The binder covers a surface built from one face of a helix, the strands beside it and nearby loops on the bacterial UPF0250 protein HMPREF0551_2012. This patch mixes charged, polar and hydrophobic side chains. The binder is a nanobody, numbered sequentially along its chain, as is the target. Nothing here was assayed: structures and effects on binding are all model predictions.

Target sequence: MTDPKHPEHLTNEAVPAEPSAVDPLQFPMEFPLKVMGKNEPGFTETIADVLGRHIADFDPKTLDVRHSKGGNYLSLTATFTAHSRQQLDDLYRELSALPQVSYLI

Starting nanobody: EVQLLESGGGEVQPGGSLRLSCAASGFTFSDIMMHWYRQAPGKQREWVSTIMLSGGTNYAESVKGRFTISRDNAKNTLYLQMSSLRAEDTAVYYCARSPGPPGFGDVWGQGTLVTVKP

Here is the predicted structure of the unmutated complex.
Amino acid sequence: MTDPKHPEHLTNEAVPAEPSAVDPLQFPMEFPLKVMGKNEPGFTETIADVLGRHIADFDPKTLDVRHSKGGNYLSLTATFTAHSRQQLDDLYRELSALPQVSYLI
Amino acid sequence: EVQLLESGGGEVQPGGSLRLSCAASGFTFSDIMMHWYRQAPGKQREWVSTIMLSGGTNYAESVKGRFTISRDNAKNTLYLQMSSLRAEDTAVYYCARSPGPPGFGDVWGQGTLVTVKP
């Protein structure tokens, strides 16, 4: 059907259906969140505080903390049970607003 | 109602540049993460870039150093400056807003086609 050399044949059918109406996320689910920022005092604590406000049984001791090769950045991975789309959205919005956060995946 | 409208796509030679625009309306543009995605024919839609509320930016490895995401909150417009374009960049490019995880946008544009011709 679609050929990269014939762009006029591309249609909305070659584009996946609008994901918002039929979001494939099925809750509850185990959700891995990775957040990175500069390795500066207070970064891990700030992230743990945000996570604790959005995750009812969050245990900061379960946060996986890794350093970049040069030691200048921290990568924090939290794996938790997400119960709704709204929970994930609220968590990501708050984290995304933090100037200390360099990456959020 | 929330709307996103991409523009600026077209045909370009390898090594060329394009700037894509995404006009947003119906929401507070400055308060939400915005993303660019692309879909090449026969492939799954892939994440390209994100701009965070703080102004921080992230890029897929395949475009890092060549593409620059930016936003103009006064104009409610998201941009993708593409340079050093390659044949593999040929795709329909979409902007999306997402309050949550990347890849799970709640509103998408119709897309704008970028074709990099040999």

At the start, the binder's CDR2 loop lies against target Ser96, Ala97 and Val101 to Tyr103, while Met33 of CDR1 also meets target Ser96. CDR3 runs along the target helix from Arg85 to Arg93 and reaches Leu25 and Phe31. Framework residues Arg45 and Trp108 touch target Val15 and Pro19, respectively. Each design makes one binder edit to the running best and is compared with it.

Consider p.Gly56Asn in CDR2. Relative to the starting design, predicted affinity is greatly raised. The glycine has no steady contact with the target, whereas the asparagine, in a shifted pose, hydrogen bonds to the backbone of target Pro99 and Val101. A side-chain amide suits exposed backbone groups, and these new bonds probably explain the gain. This design becomes the running best.

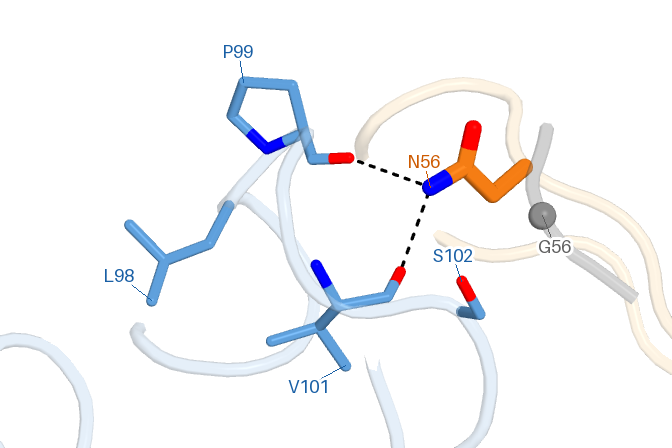
Close-up of p.Gly56Asn with target Leu98, Pro99, Val101 and Ser102, showing the old residue in gray, the new in orange and the target in blue. Each close-up shows one of several predicted models, with close polar atoms joined by dashes; the text goes by what most predictions agree on, which may be fewer bonds.

The p.Ser54Met edit, also in CDR2, seems to hurt predicted binding badly. Binder Ser54 makes a backbone-to-backbone hydrogen bond with target Ser96 and rests against Ala97. With methionine, the model finds no reliable placement for the binder. A long side chain may not fit where the backbones approach so closely.

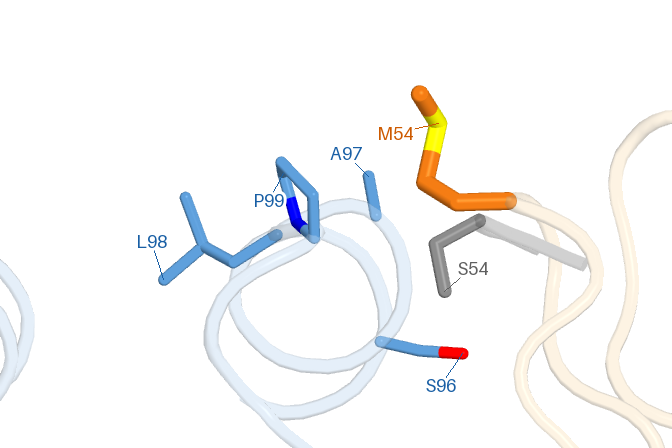
The p.Ser54Met variant laid onto the earlier pose, beside target Ser96 to Pro99.

What p.Pro99Tyr does in CDR3, basically, is reduce predicted binding. Both residues lie against target Asp89, but the pose moves: binder Leu53 gains contact with target Arg93, while binder Pro101 loses target Leu88. Proline restricts the backbone, so its value here may lie in shaping the loop.

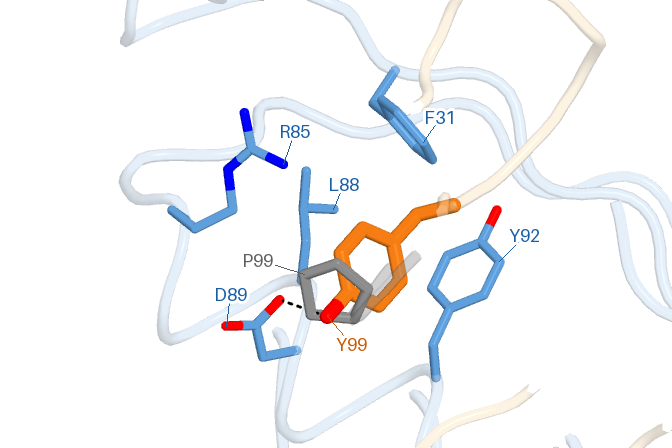
The p.Pro99Tyr edit near target Arg85, Leu88, Asp89 and Tyr92, with the old binder laid onto the new pose.

Consider p.Gly100Tyr, one residue further along. Relative to the running best, modelled affinity is lowered. The glycine's backbone hydrogen bonds to target Asp89. Tyrosine also bonds to Asp89 and adds packing against target Arg85, Leu88 and Tyr92, but its neighbours appear to pay for this. Binder Pro99 loses target Asp89, binder Pro101 loses target Leu88 and Tyr92, and binder Arg97 comes close to the like charge of target Arg85.

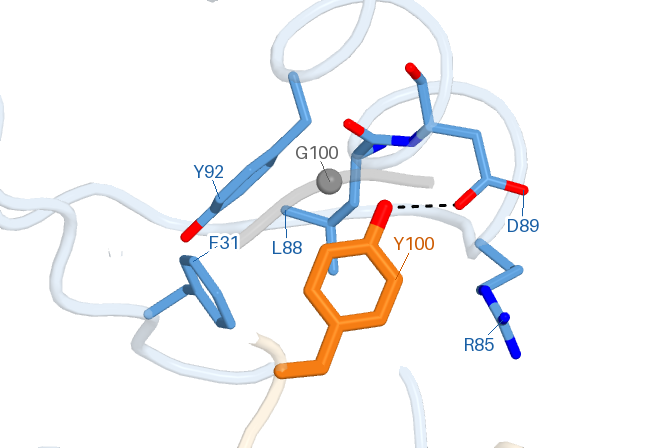
The p.Gly100Tyr edit near target Arg85, Leu88, Asp89 and Tyr92, with the old binder laid onto the new pose.

The p.Leu53Ile edit in CDR2 seems to help predicted binding. The pose adjusts, and isoleucine keeps leucine's backbone hydrogen bonding to target Ser96 and its packing against Ser96 and Ala97, while also reaching target Arg93. Branching closer to the backbone may fit it better against the nonpolar stem of that arginine. The edit is carried forward, making the running best p.Leu53Ile + p.Gly56Asn.

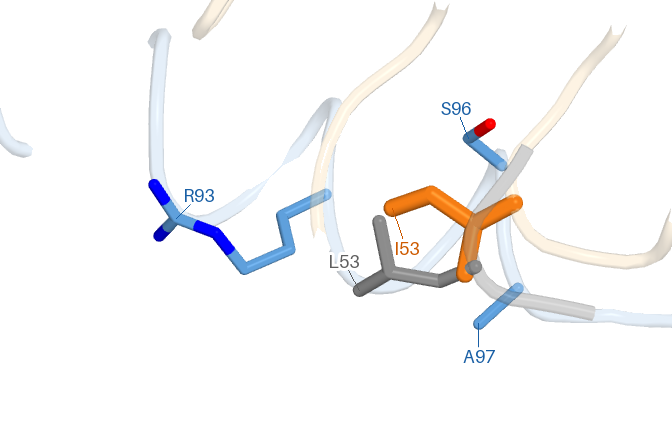
Close-up of p.Leu53Ile with target Arg93, Ser96 and Ala97.

What p.Gly105Thr does in CDR3 is leave predicted binding about as it was. The glycine only grazes target Arg85, and threonine finds no lasting partner. In the shifted pose, binder Phe104 gains packing against target Arg85 and Leu88, with no clear net benefit. The edit is not kept.

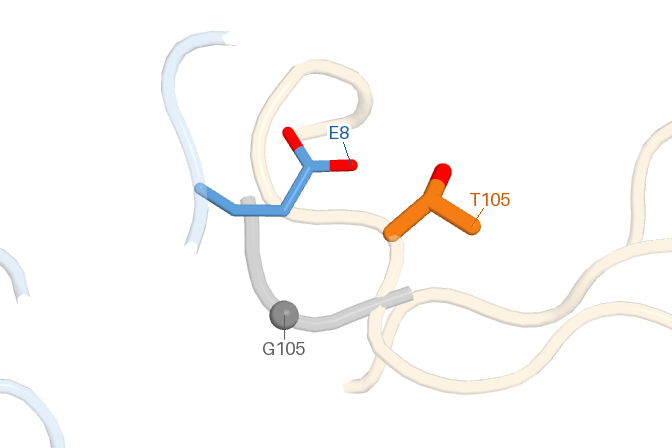
The p.Gly105Thr edit with target Glu8, the old binder laid onto the new pose.

Consider p.Ile53Glu. Against the running best, expected affinity is sharply lowered. Glutamate still touches target Ser96 and Ala97 and hydrogen bonds to Ser96, but the binder moves, and both the backbone bonding at this position and the packing against target Arg93 disappear. No salt bridge to that arginine appears, which suggests that the spot suits a nonpolar side chain better than an opposite charge.

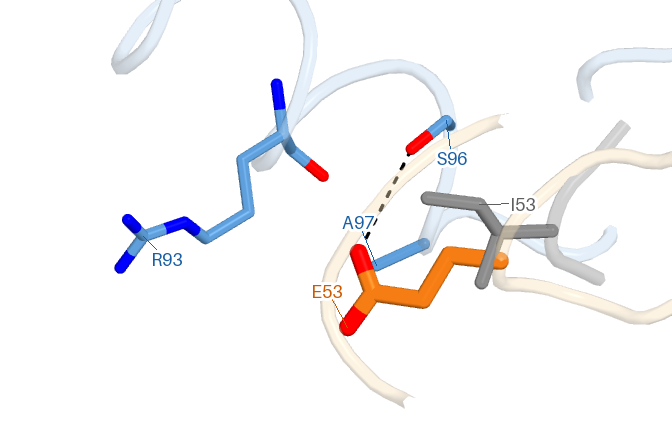
Close-up of p.Ile53Glu with target Arg93, Ser96 and Ala97.

The p.Ile53Pro edit seems to hurt modelled binding severely. Isoleucine sits against target Arg93, Ser96 and Ala97, whereas the proline variant has no trustworthy pose to inspect. Proline lacks a backbone amide hydrogen and constrains the chain, either of which could disrupt the backbone bonding to target Ser96.

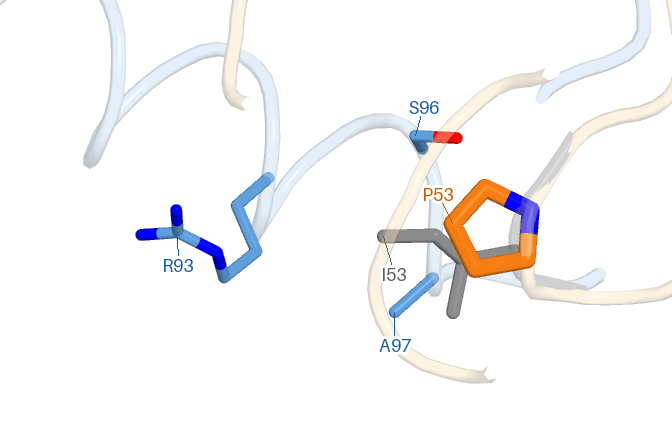
The p.Ile53Pro variant laid onto the earlier pose, beside target Arg93, Ser96 and Ala97.

What p.Gly100Tyr does, now in a binder carrying Ile53, is greatly reduce predicted binding. In place of glycine's backbone bond to target Asp89, tyrosine hydrogen bonds to target Arg85 and Asp89 and contacts Leu25, Phe31, Arg85 and Leu88. Binder Asp106 gains a salt bridge to target Arg85, and binder Pro101 trades target Leu88 for Ile105. However, binder Pro102 loses target Tyr92, binder Phe104 loses its backbone bond to target Arg85, and binder Arg97 again nears that arginine. The added contacts apparently cannot compensate for unseating the rest of CDR3.

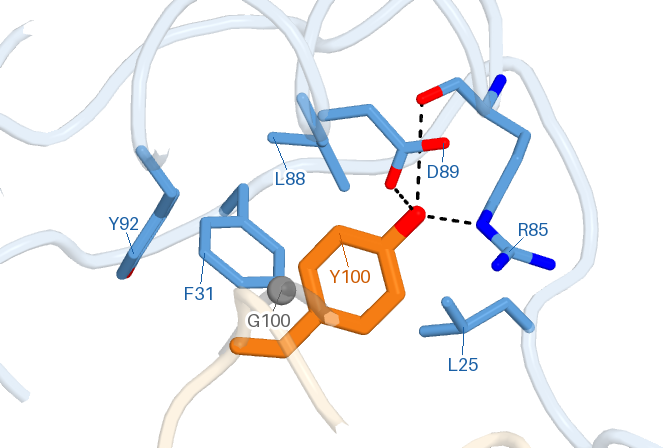
Close-up of p.Gly100Tyr with target Leu25, Phe31, Arg85, Leu88, Asp89 and Tyr92.

Consider p.Phe104Glu in CDR3. Relative to the running best, computed affinity is lowered. The backbone bond to target Arg85 survives, but the ring's packing against target Leu25 and Phe31 is gone, and binder Pro102 slips off target Tyr92. Glutamate also lands near the negative charge of target Asp23, so lost hydrophobic contact and repulsion probably both contribute.

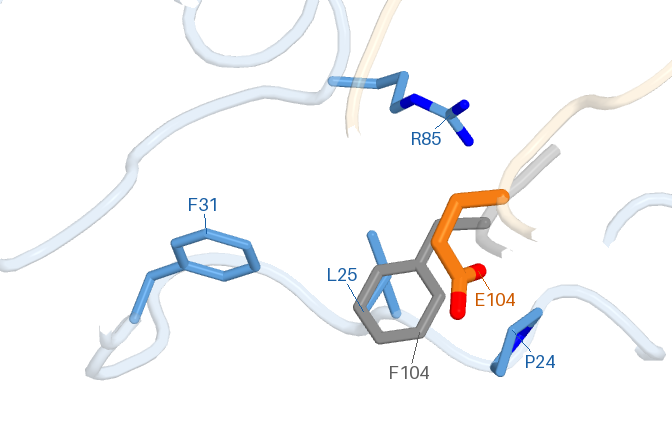
Close-up of p.Phe104Glu with target Pro24, Leu25, Phe31 and Arg85.

The p.Asn58Leu edit in CDR2 seems to hurt predicted binding. Leucine keeps the contact with target Tyr103 but cannot make asparagine's hydrogen bond to the backbone of target Ser102. As the pose moves, binder Asp31 gains a backbone bond to target Arg93 and binder Met33 meets target Tyr92. The lost polar contact appears to matter more than these additions.

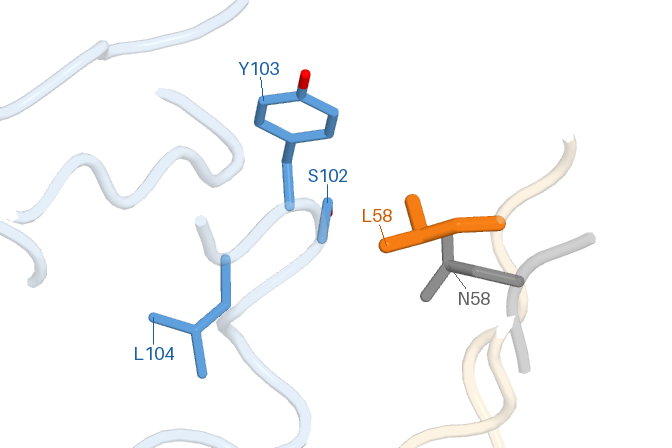
Close-up of p.Asn58Leu with target Ser102, Tyr103 and Leu104.

What p.Pro101Leu does in CDR3, basically, is reduce expected binding by a wide margin. The proline nestles among target Phe31, Leu88 and Tyr92, and with leucine the model cannot settle on a pose. Both side chains are hydrophobic, so the compact ring or the backbone shape it imposes is probably what this site needs.

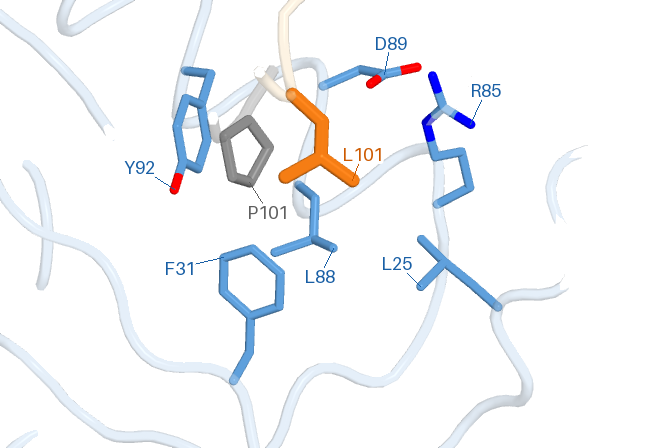
Close-up of p.Pro101Leu with target residues including Phe31, Leu88 and Tyr92.

Consider p.Ser54Leu. Compared with the running best, predicted affinity is far lower. Serine's backbone bond to target Ser96 and its contact with Ala97 give way to an uncertain placement of the whole binder. As with methionine, crowding is a plausible cause, though there are no dependable new contacts to confirm it.

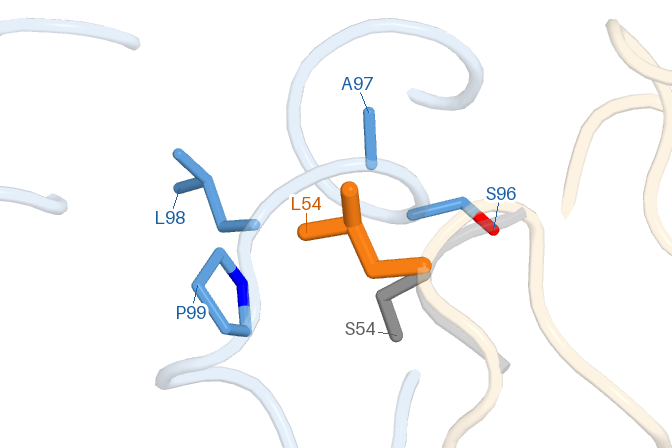
The p.Ser54Leu variant laid onto the earlier pose, beside target Ser96 to Pro99.

The p.Gly105Pro edit seems to help modelled binding. Glycine merely brushes target Arg85, and proline makes no stable contact itself. In the new pose, though, binder Pro102 reaches target Leu104 and binder Phe104 reaches target Pro24. Since threonine here makes little difference, the benefit may come from proline holding CDR3 in a shape that serves its neighbours. The edit joins p.Leu53Ile + p.Gly56Asn in the running best.

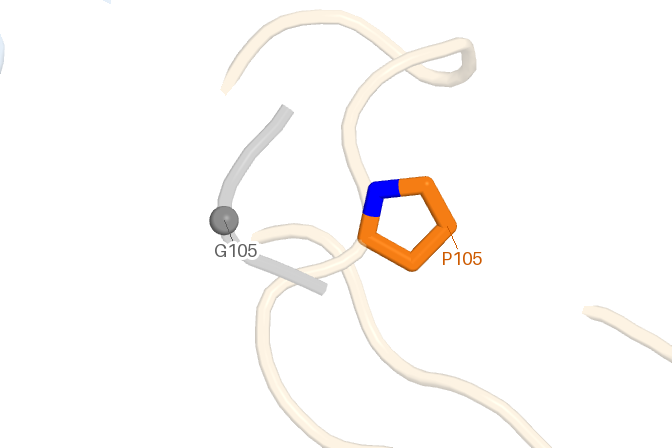
The p.Gly105Pro edit with the old binder laid onto the new pose and no target residue close enough to draw.

What p.Ser54Thr does is reduce predicted binding steeply. Serine still sits against target Ser96 and Ala97 in the running best, but the threonine variant cannot be placed with confidence. Threonine keeps the hydroxyl and adds only a methyl branch, which points to space or backbone geometry, more than polarity, as the constraint.

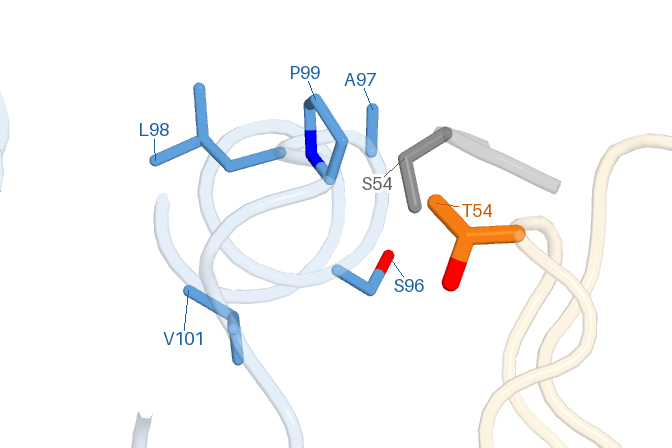
Close-up of p.Ser54Thr with target Ser96 to Pro99 and Val101.

Consider p.Ser54Phe. Relative to the running best, computed affinity is greatly lowered. No dependable pose emerges to compare with serine's close approach to target Ser96 and Ala97. An aromatic ring is presumably too bulky for a position that does not tolerate even threonine.

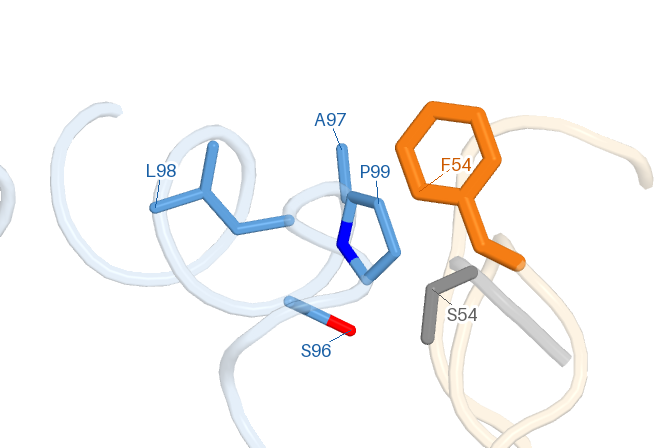
The p.Ser54Phe variant laid onto the earlier pose, beside target Ser96 to Pro99.

The p.Pro99Asn edit seems to hurt predicted binding. The pose shifts, yet asparagine lies against target Asp89 as proline does, so the contacts do not explain the drop. Together with the tyrosine result, it is consistent with a role for binder Pro99 in setting loop shape.

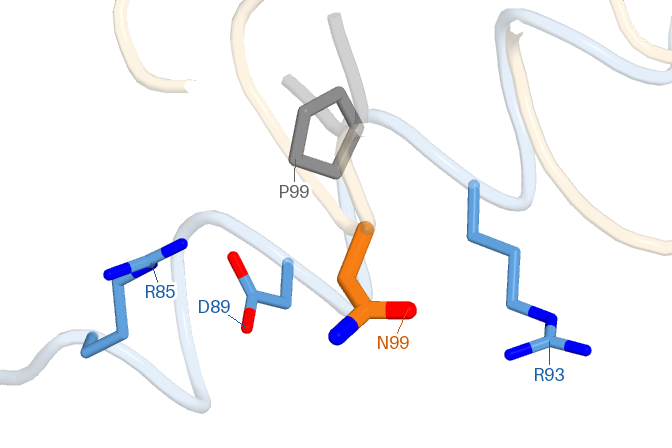
Close-up of p.Pro99Asn with target Arg85, Asp89 and Arg93.

What p.Ser54Glu does, basically, is reduce modelled binding drastically. Glutamate lies against target Ala97, Leu98 and Pro99, but serine's backbone bond to target Ser96 is lost. The disruption spreads along CDR2: binder Ile53, Asn56 and Asn58 lose hydrogen bonds to the backbone of target Ser96, Pro99 and Ser102, respectively. The larger side chain appears to push the loop out of register.

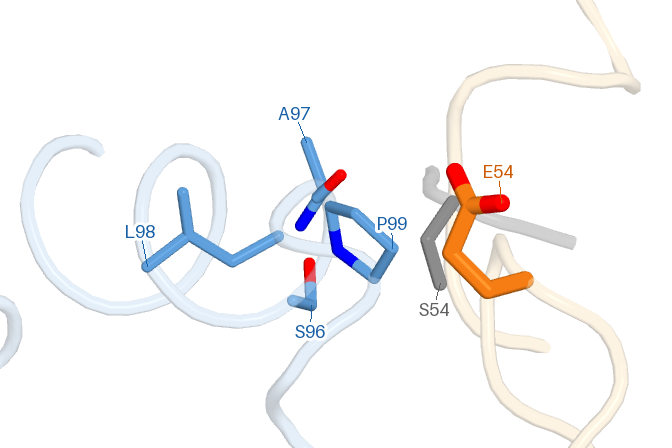
Close-up of p.Ser54Glu with target Ser96 to Pro99.

The best design overall is p.Leu53Ile + p.Gly56Asn + p.Gly105Pro. Its interface is modelled with confidence, and its predicted binding is far better than that of the starting nanobody.

Final nanobody: EVQLLESGGGEVQPGGSLRLSCAASGFTFSDIMMHWYRQAPGKQREWVSTIMISGNTNYAESVKGRFTISRDNAKNTLYLQMSSLRAEDTAVYYCARSPGPPGFPDVWGQGTLVTVKP

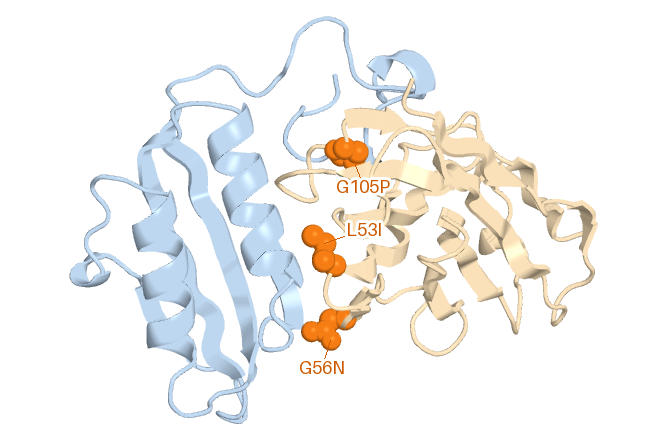
The whole final complex, with the target in pale blue, the binder in pale orange and the side chains that differ from the start as orange spheres.

The predictions favor a binder whose CDR2 fits closely against the target's backbone from Ser96 to Ser102. In the binder, that means isoleucine at 53 to pack against the helix, a small serine at 54, and asparagines at 56 and 58 to hydrogen bond to the target's main chain. In CDR3 they favor proline at 99 and glycine at 100 beside target Asp89, proline at 101 among target Phe31, Leu88 and Tyr92, and a hydrophobic phenylalanine at 104 against target Pro24, Leu25 and Phe31. Proline is also preferred at binder position 105, probably for its effect on loop shape.

The predictions argue against anything larger than serine at binder position 54, glutamate or proline at 53, leucine at 58, and a negative charge at 104. They also disfavor replacing binder Pro99 or Pro101, or putting a bulky ring at 100. On this surface, new contacts appear to pay off only when the existing backbone hydrogen bonds and the seating of CDR3 survive.